Interviewer: The target is a transcriptional repressor from Anaerosolibacter sp.

Target sequence: MKELNFDQKLTRNVELVLQVFQAKPFEIFDVIMLLEDINKDAPMMSQRTAYRAVERLMAIGRITCNDVVKGTRKYKLAEGNYCTLVCGKCGRKEQLEINKEITLYQKIYKDYGFAIRSATVKIYGKCSHAC

Starting nanobody, numbered sequentially along the chain: QVKLEESGGGLVQAGGSLRLSCAASGSLSRFSLVGWFRQAPGKEREFVADIGIESGGTYYADSVKGRFTIYRDNYKNTVYLQMNSLKPEDTAVYYCNAALYDSDDEYWGQGTQVTVSS

Here is the predicted structure of the unmutated complex.
């Protein structure tokens, strides 16, 4: 049975985009911000090449689409495990870092042959505080 | 090898609409992006729109945002470009492009002419 290789050799353009995320691991980027960073000294990457790299990085789980703000897709590095809490009344979102639940990860590997690198969870509910 | 076949081009009056089709000879799943570029006479080829095959995300050039819509049909291995509110400056040869998932390789269609008269 062939396993997915999440860290296969990346093309140079995909590596360049990944390096921007890795240099600022908590920053949220859109494609314009990525291009501004990459092209600051010389034109190295077209807009289409950046889209292609982002799609590849999402597909292999290295970044996630964090949100869509005013019609613009936002991305962040997908390392670590995070939970997003969404209030059902006001729509407020808060992000918490989750300690890995080793039992769940082991169960998924046992049952599906799937090795988890990162996970994101959305939890819908109501705030105990005033909304 | 994958062949891309464009259709749907033609002559239309300003303010009109056209729908372009790009049919792939094989499965779309091998591509990360499928989309459209255009080239007007005497100008460089420019990006128009893309769709991420796995993500479903869409990307547009600023000049077409809000007027053009890219979408796909999973059953026919076809990507469409709906072009509304067409302007004379949209006149160009439109090319389908499919970018491979795991390399820098890409495929181009032969192009279809779109002419928008004033």
């Amino acid at each position: 049975m062939k396993e997915l290789n999440f860290d296969q050799k990346l093309t140079r353009n995909v590596e360049l985009v990944l390096q921007v995320f890795q240099a600022k691991p908590f920053e949220i980027f859109d494609v314009i911000m990525l291009l501004e960073d990459i092209n600051k000294d010389a034109p190295m990457m077209s807009q289409r090449t950046a889209y292609r790299a982002v799609e590849r990085l999402m597909a292999i789980g290295r970044i996630t689409c964090n949100d869509v703000v005013k019609g613009t897709r936002k991305y962040k590095l997908a390392e670590g495990n995070y939970c997003t809490l969404v209030c059902g009344k006001c729509g407020r979102k808060e992000q918490l870092e989750i300690n890995k639940e080793i039992t769940l990860y082991q169960k998924i590997y046992k049952d599906y042959g799937f090795a988890i690198r990162s996970a994101t969870v959305k939890i819908y509910g109501k705030c105990s505080h005033a909304c | 090898q994958v062949k891309l076949e464009e259709s749907g081009g033609g002559l239309v009056q300003a303010g009109g609409s056209l729908r372009l089709s790009c049919a792939a000879s094989g499965s779309l799943s091998r591509f990360s992006l499928v989309g459209w570029f255009r080239q007007a006479p005497g100008k460089e080829r420019e990006f128009v729109a893309d769709i991420g095959i796995e993500s479903g995300g869409t990307y547009y050039a600023d000049s077409v945002k809000g007027r053009f819509t890219i979408y796909r049909d999973n059953y026919k291995n076809t990507v469409y470009l709906q072009m509304n509110s067409l302007k004379p400056e949209d006149t160009a040869v439109y090319y389908c492009n499919a970018a491979l998932y795991d390399s820098d390789d890409e495929y181009w269609g032969q192009g279809t002419q779109v002419t928008v008269s004033s």

All structures and effects on binding here are computed predictions, not measurements.

The first mutant combines S32H, S55N and D102H. Binder S55 hydrogen-bonds to target E55, while S32 and D102 only graze the target. Are these edits predicted to reduce binding?

Designer: Yes, they reduce it, and no reliable pose emerges. Asparagine may not reproduce serine's hydrogen bond, but any of the three could be responsible.

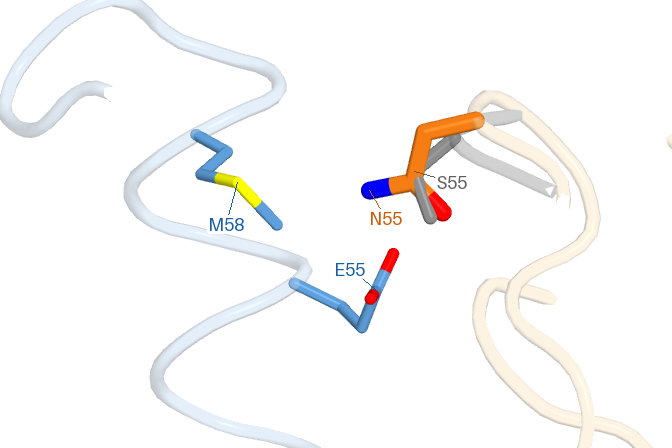
S55N near target E55 and M58, overlaid on the earlier pose, with the old side chain gray, the new one orange and target residues blue. Throughout, dashed lines are the polar contacts of just the one model drawn; the text goes by what most predictions agree on, which may be fewer bonds.

Interviewer: Binder L33, in CDR1, rests against target R48, Y51, R52 and E55. Suppose L33E were present. Would we expect a poorer binder?

Designer: Yes, a poorer one, with no dependable pose. Glutamate might seem suited to two arginines, but leucine probably covers their nonpolar stems and the tyrosine ring. A charge there would be costly to bury, especially near target E55.

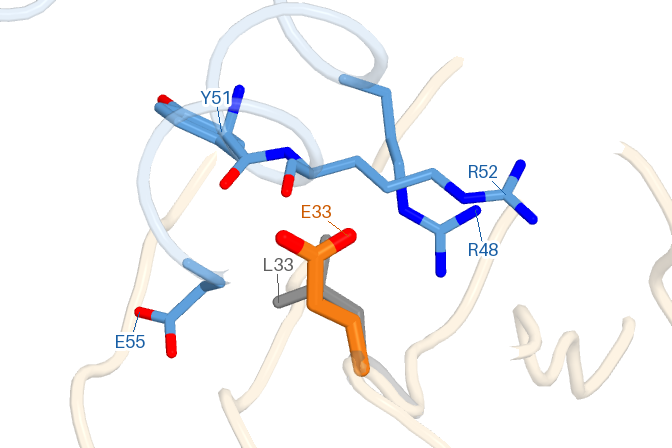
L33E overlaid on the earlier pose, with target R48, Y51, R52 and E55.

Interviewer: Binder E54 touches target A59, and L100 makes a backbone hydrogen bond to target R52. Is the design improved by E54V with L100A?

Designer: It appears not; predicted binding is about the same. Valine still touches A59, alanine only brushes R52, and binder Y101 loses contact with target R56. Either these contacts matter little here or the edits offset each other. The starting design stays.

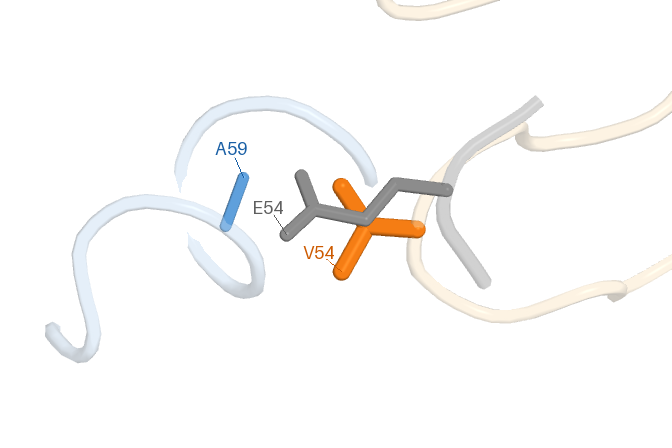
E54V beside target A59.

Interviewer: Next, S32Y joins L33E. Binder S32 skims target R52 and E55, beside the patch L33 covers. Does the pair reduce predicted binding?

Designer: Yes, it does, and the pose is uncertain. L33E did that alone, so we learn only that tyrosine fails to rescue it.

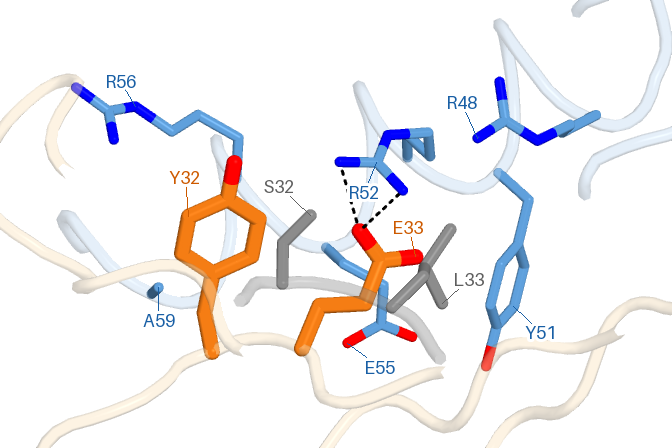
L33E and S32Y with target R48, Y51, R52, E55, R56 and A59.

Interviewer: Binder Y101, in CDR3, lies against target R56 and A59. With Y101Q, would the modelled binder be poorer?

Designer: No, a far better one, and it becomes the best design so far. Glutamine keeps only the R56 contact, and binder L33 leaves target E55. But in CDR2, binder E54 and S55 gain backbone hydrogen bonds to E55, and E54 reaches target M58. Removing the bulky ring may let that loop settle against the target helix.

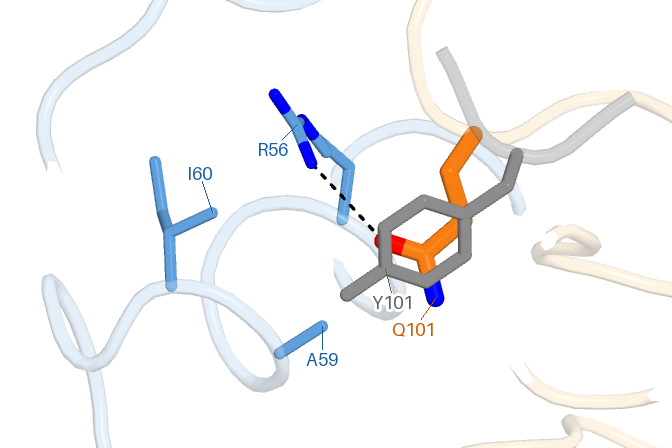
Y101Q with target R56, A59 and I60.

Interviewer: Binder E54 now bonds to target E55 and touches M58 and A59, while Q101 touches R56. Is this design improved by E54F with Q101Y?

Designer: It appears not; predicted binding worsens sharply. Phenylalanine retains only A59, and binder S55 loses its backbone bond to E55 and its contact with target R73. CDR3 gains bonds to R56, including a salt bridge from D104, without compensating. Restoring tyrosine probably undoes the earlier gain, though phenylalanine may contribute.

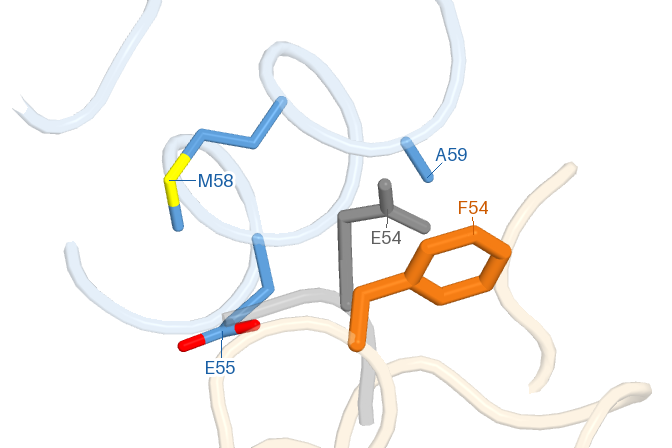
E54F with target E55, M58 and A59.

Interviewer: Binder L33 sits on target R48, Y51 and R52, I53 grazes E55, and S55 bonds to E55 while touching M58 and R73. Are L33F, I53E and S55V together predicted to reduce binding?

Designer: Yes, greatly, leaving no trustworthy pose. Phenylalanine may crowd the leucine's site, glutamate brings like charge near target E55, and valine lacks serine's hydroxyl. This mutant cannot separate those explanations.

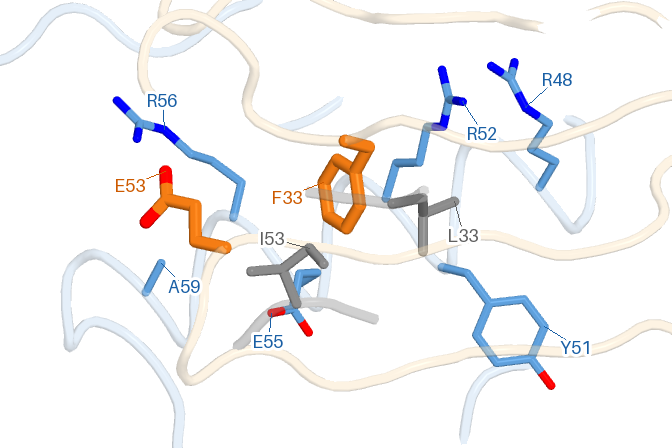
L33F and I53E with target R48, Y51, R52, E55, R56 and A59.

Interviewer: Suppose S55N and L100D were present, replacing the serine bonded to target E55 and the leucine whose backbone bonds to target R52. Would you expect a poorer binder?

Designer: Yes, a much poorer one, which cannot be placed with confidence. Both mutants carrying S55N have fared badly, suggesting asparagine fits awkwardly, but it has never been the only edit.

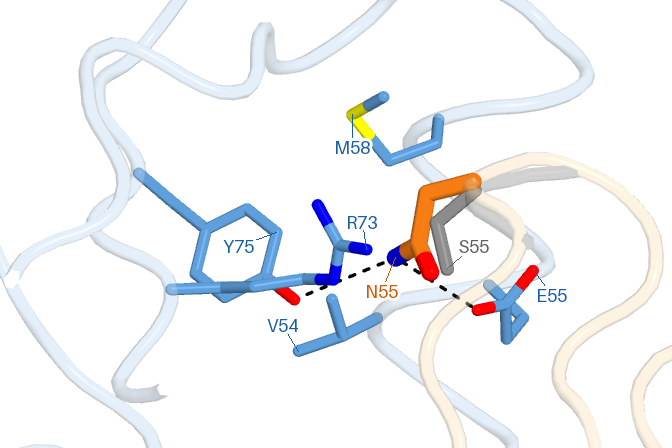
S55N with target V54, E55, M58, R73 and Y75.

Interviewer: Binder I53 has only glancing contact with target E55, and S103 bonds through its backbone to target R52. Is the design improved by I53L with S103M?

Designer: It appears not; predicted binding falls steeply and the pose is unresolved. The old contacts don't explain this, although either side chain might help shape its loop.

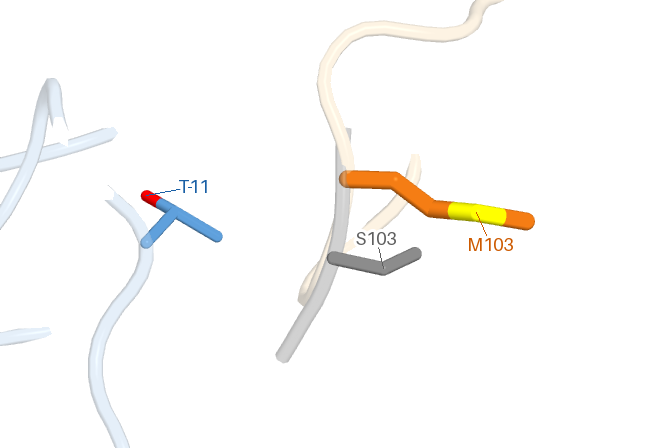
S103M near target T11.

Interviewer: Now take E54V with S55T. Both binder residues bond to target E55 and touch M58, with E54 also on A59 and S55 on R73. Do these edits reduce predicted binding?

Designer: No, they increase it, making this the best design so far. Valine preserves the contacts at 54. Threonine keeps the bonds to E55, packs against it and adds a backbone bond to R73, while binder I53 gains a backbone bond to E55. Plausibly valine suits the nonpolar M58 and A59, and threonine adds packing without giving up the hydroxyl. The credit belongs to the pair.

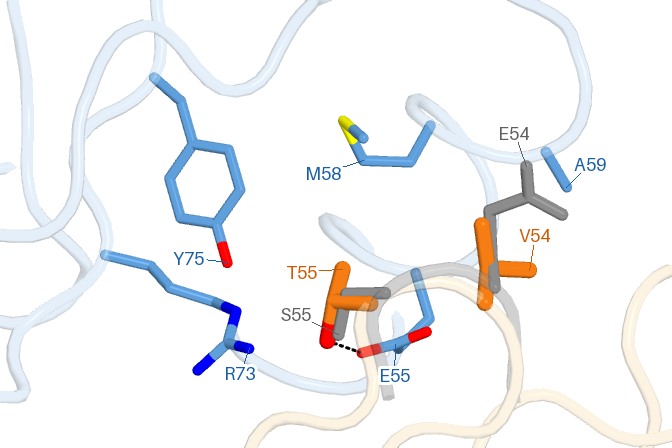
S55T and E54V with target E55, M58, A59, R73 and Y75.

Interviewer: Binder G52 lies just within reach of target E55, and binder Y59 leans on target Y51. Suppose G52V and Y59M were present. Would the predicted binder be poorer?

Designer: Yes, far poorer, with no convincing pose. Glycine may provide room or a backbone shape that valine cannot, though methionine could also be at fault.

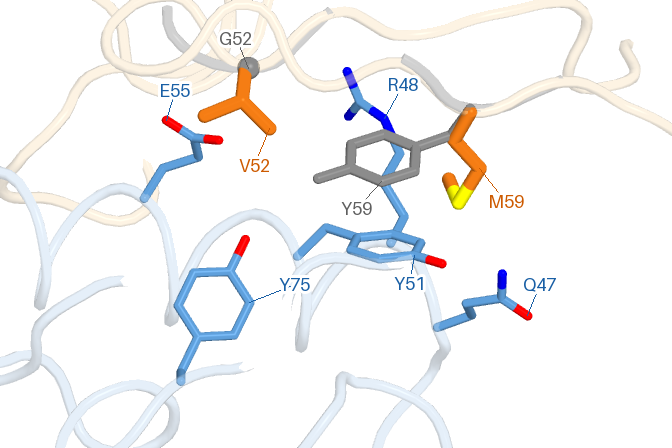
Y59M and G52V overlaid on the earlier pose, with target Q47, R48, Y51, E55 and Y75.

Interviewer: Binder S32 now touches target E55, and Y59 still meets target Y51. Is the design improved by S32A with Y59P?

Designer: It appears so; predicted binding rises, and this becomes the best design so far. Both contacts persist. Binder T55 also reaches target Y75, and Q101 touches A59 and bonds to the backbone of R56. Smaller side chains may permit a closer fit. Neither edit is isolated, but tyrosine at 59 is evidently dispensable here.

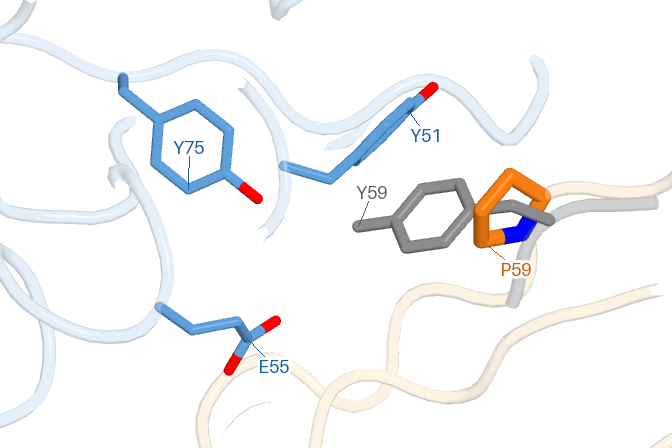
Y59P with target Y51, E55 and Y75.

Interviewer: Binder V54 bonds to target E55 and touches M58 and A59. Binder D104 touches target T11 and makes a backbone bond to R52. Does V54R with D104S reduce predicted binding?

Designer: Yes, substantially. Arginine keeps valine's contacts, and serine loses only T11, so contacts hardly explain the drop. Both edits make the binder more positive, which may be unwelcome on this arginine-rich surface.

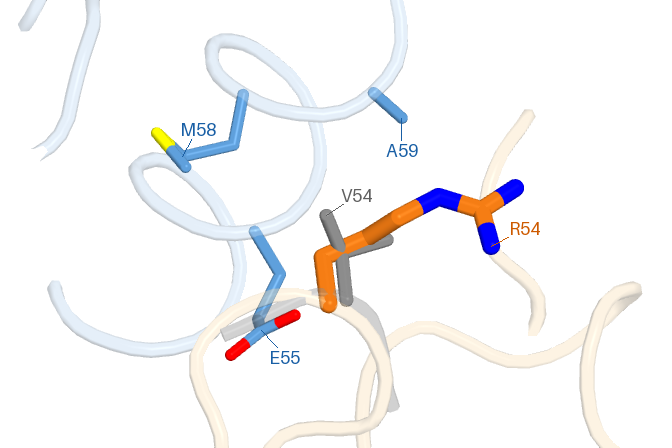
V54R with target E55, M58 and A59.

Interviewer: Suppose L33E were present in the best design so far, where the leucine covers target R48, Y51 and R52. Would we expect a poorer binder?

Designer: Yes, far poorer, again without a reliable pose. Gains elsewhere do not make up for it, supporting the idea that this patch needs nonpolar cover.

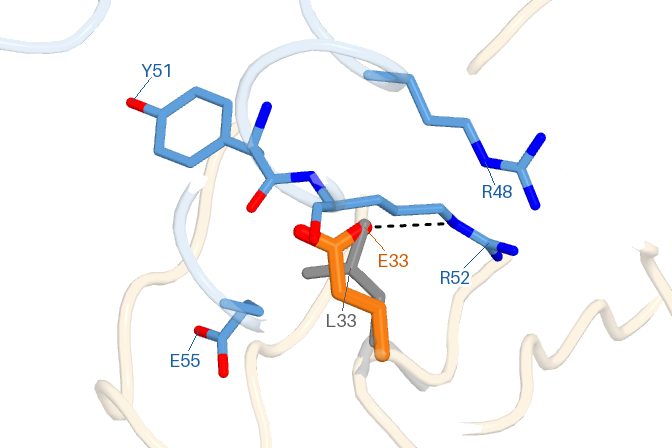
L33E with target R48, Y51, R52 and E55.

Interviewer: Binder L100 and S103 make backbone bonds to target R52, while Q101 bonds to R56 and touches it and A59. Is the design improved by L100R, Q101L and S103T?

Designer: It appears so; predicted binding strengthens, giving a new best design so far. Both backbone bonds survive. Leucine gives up glutamine's hydrogen bond but packs against target E55, R56 and A59, perhaps fitting the helix without tyrosine's bulk. The three edits share the credit, and the arginine shows that added positive charge is tolerated in some places.

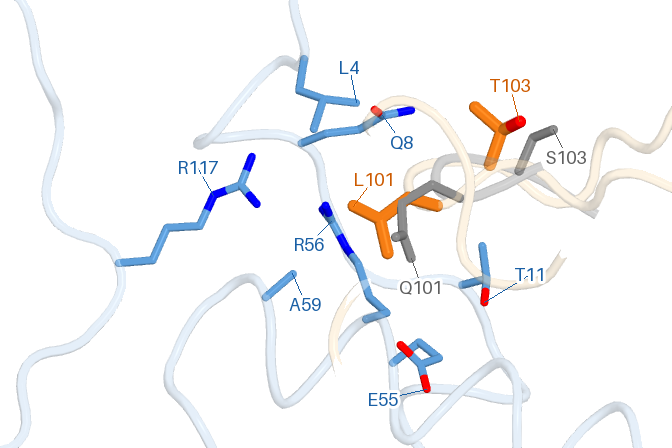
Q101L and S103T with target L4, Q8, T11, E55, R56, A59 and R117.

Interviewer: Binder L33 covers target R48, Y51 and R52, D50 forms a salt bridge with R48, and G56 grazes R73. Are L33T, D50Q and G56Q predicted to reduce binding?

Designer: Yes, by a wide margin. All three new residues make only faint contact, the salt bridge disappears, and binder R100 loses its bond to R52. Losing both packing and charge pairing around R48 is the likely cause, though the edits are not separated.

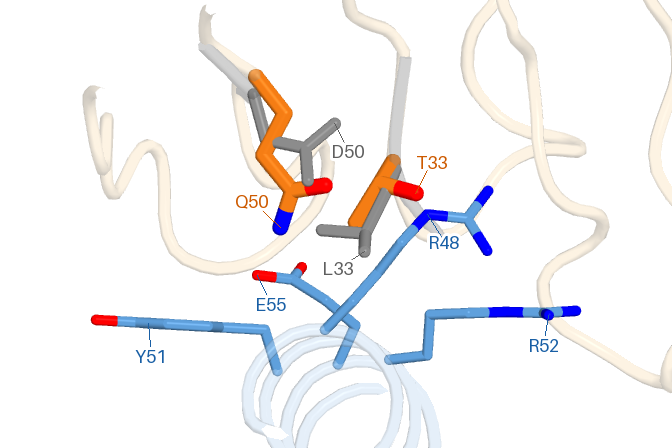
L33T and D50Q with target R48, Y51, R52 and E55.

Interviewer: Which design comes out best overall?

Designer: The one carrying S32A, E54V, S55T, Y59P, L100R, Y101L and S103T. Its modelled interface is confident, and it is predicted to bind far better than the start.

Its sequence is: QVKLEESGGGLVQAGGSLRLSCAASGSLSRFALVGWFRQAPGKEREFVADIGIVTGGTPYADSVKGRFTIYRDNYKNTVYLQMNSLKPEDTAVYYCNAARLDTDDEYWGQGTQVTVSS

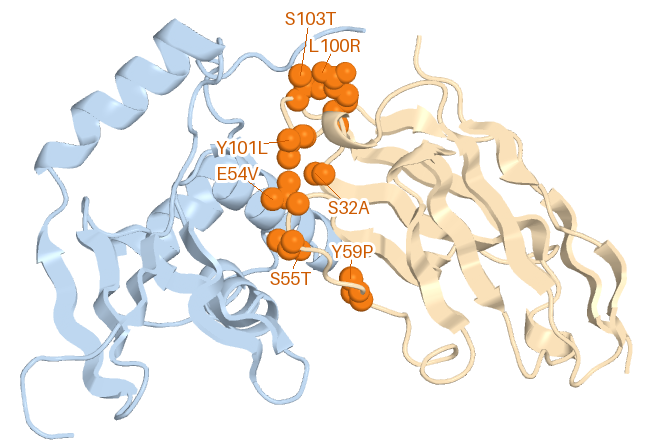
The final complex, with the target pale blue, the binder pale orange and side chains that differ from the start as orange spheres.

Interviewer: What does this target want from a binder?

Designer: The predictions favor a close fit along the helical face from target R48 to A59. Binder L33 supplies nonpolar cover for R48, Y51 and R52. Binder D50 and E106 pair their charges with R48, supported by F37 and N97, while the CDR3 backbone at 100 and 103 to 105 holds R52.

Target E55 takes backbone bonds from binder 53 to 55, plus a side-chain bond from a small hydroxyl residue at 55. Valine at binder 54 suits target M58 and A59. At 101, glutamine or leucine is favored over tyrosine, and compact residues work at binder 32 and 59.

The clearest thing to avoid is glutamate at binder 33. Less certainly, since those edits came in groups, the predictions discourage enlarging binder G52, replacing I53, putting large residues at 54 or asparagine or valine at 55, and removing the acids at 50 and 104.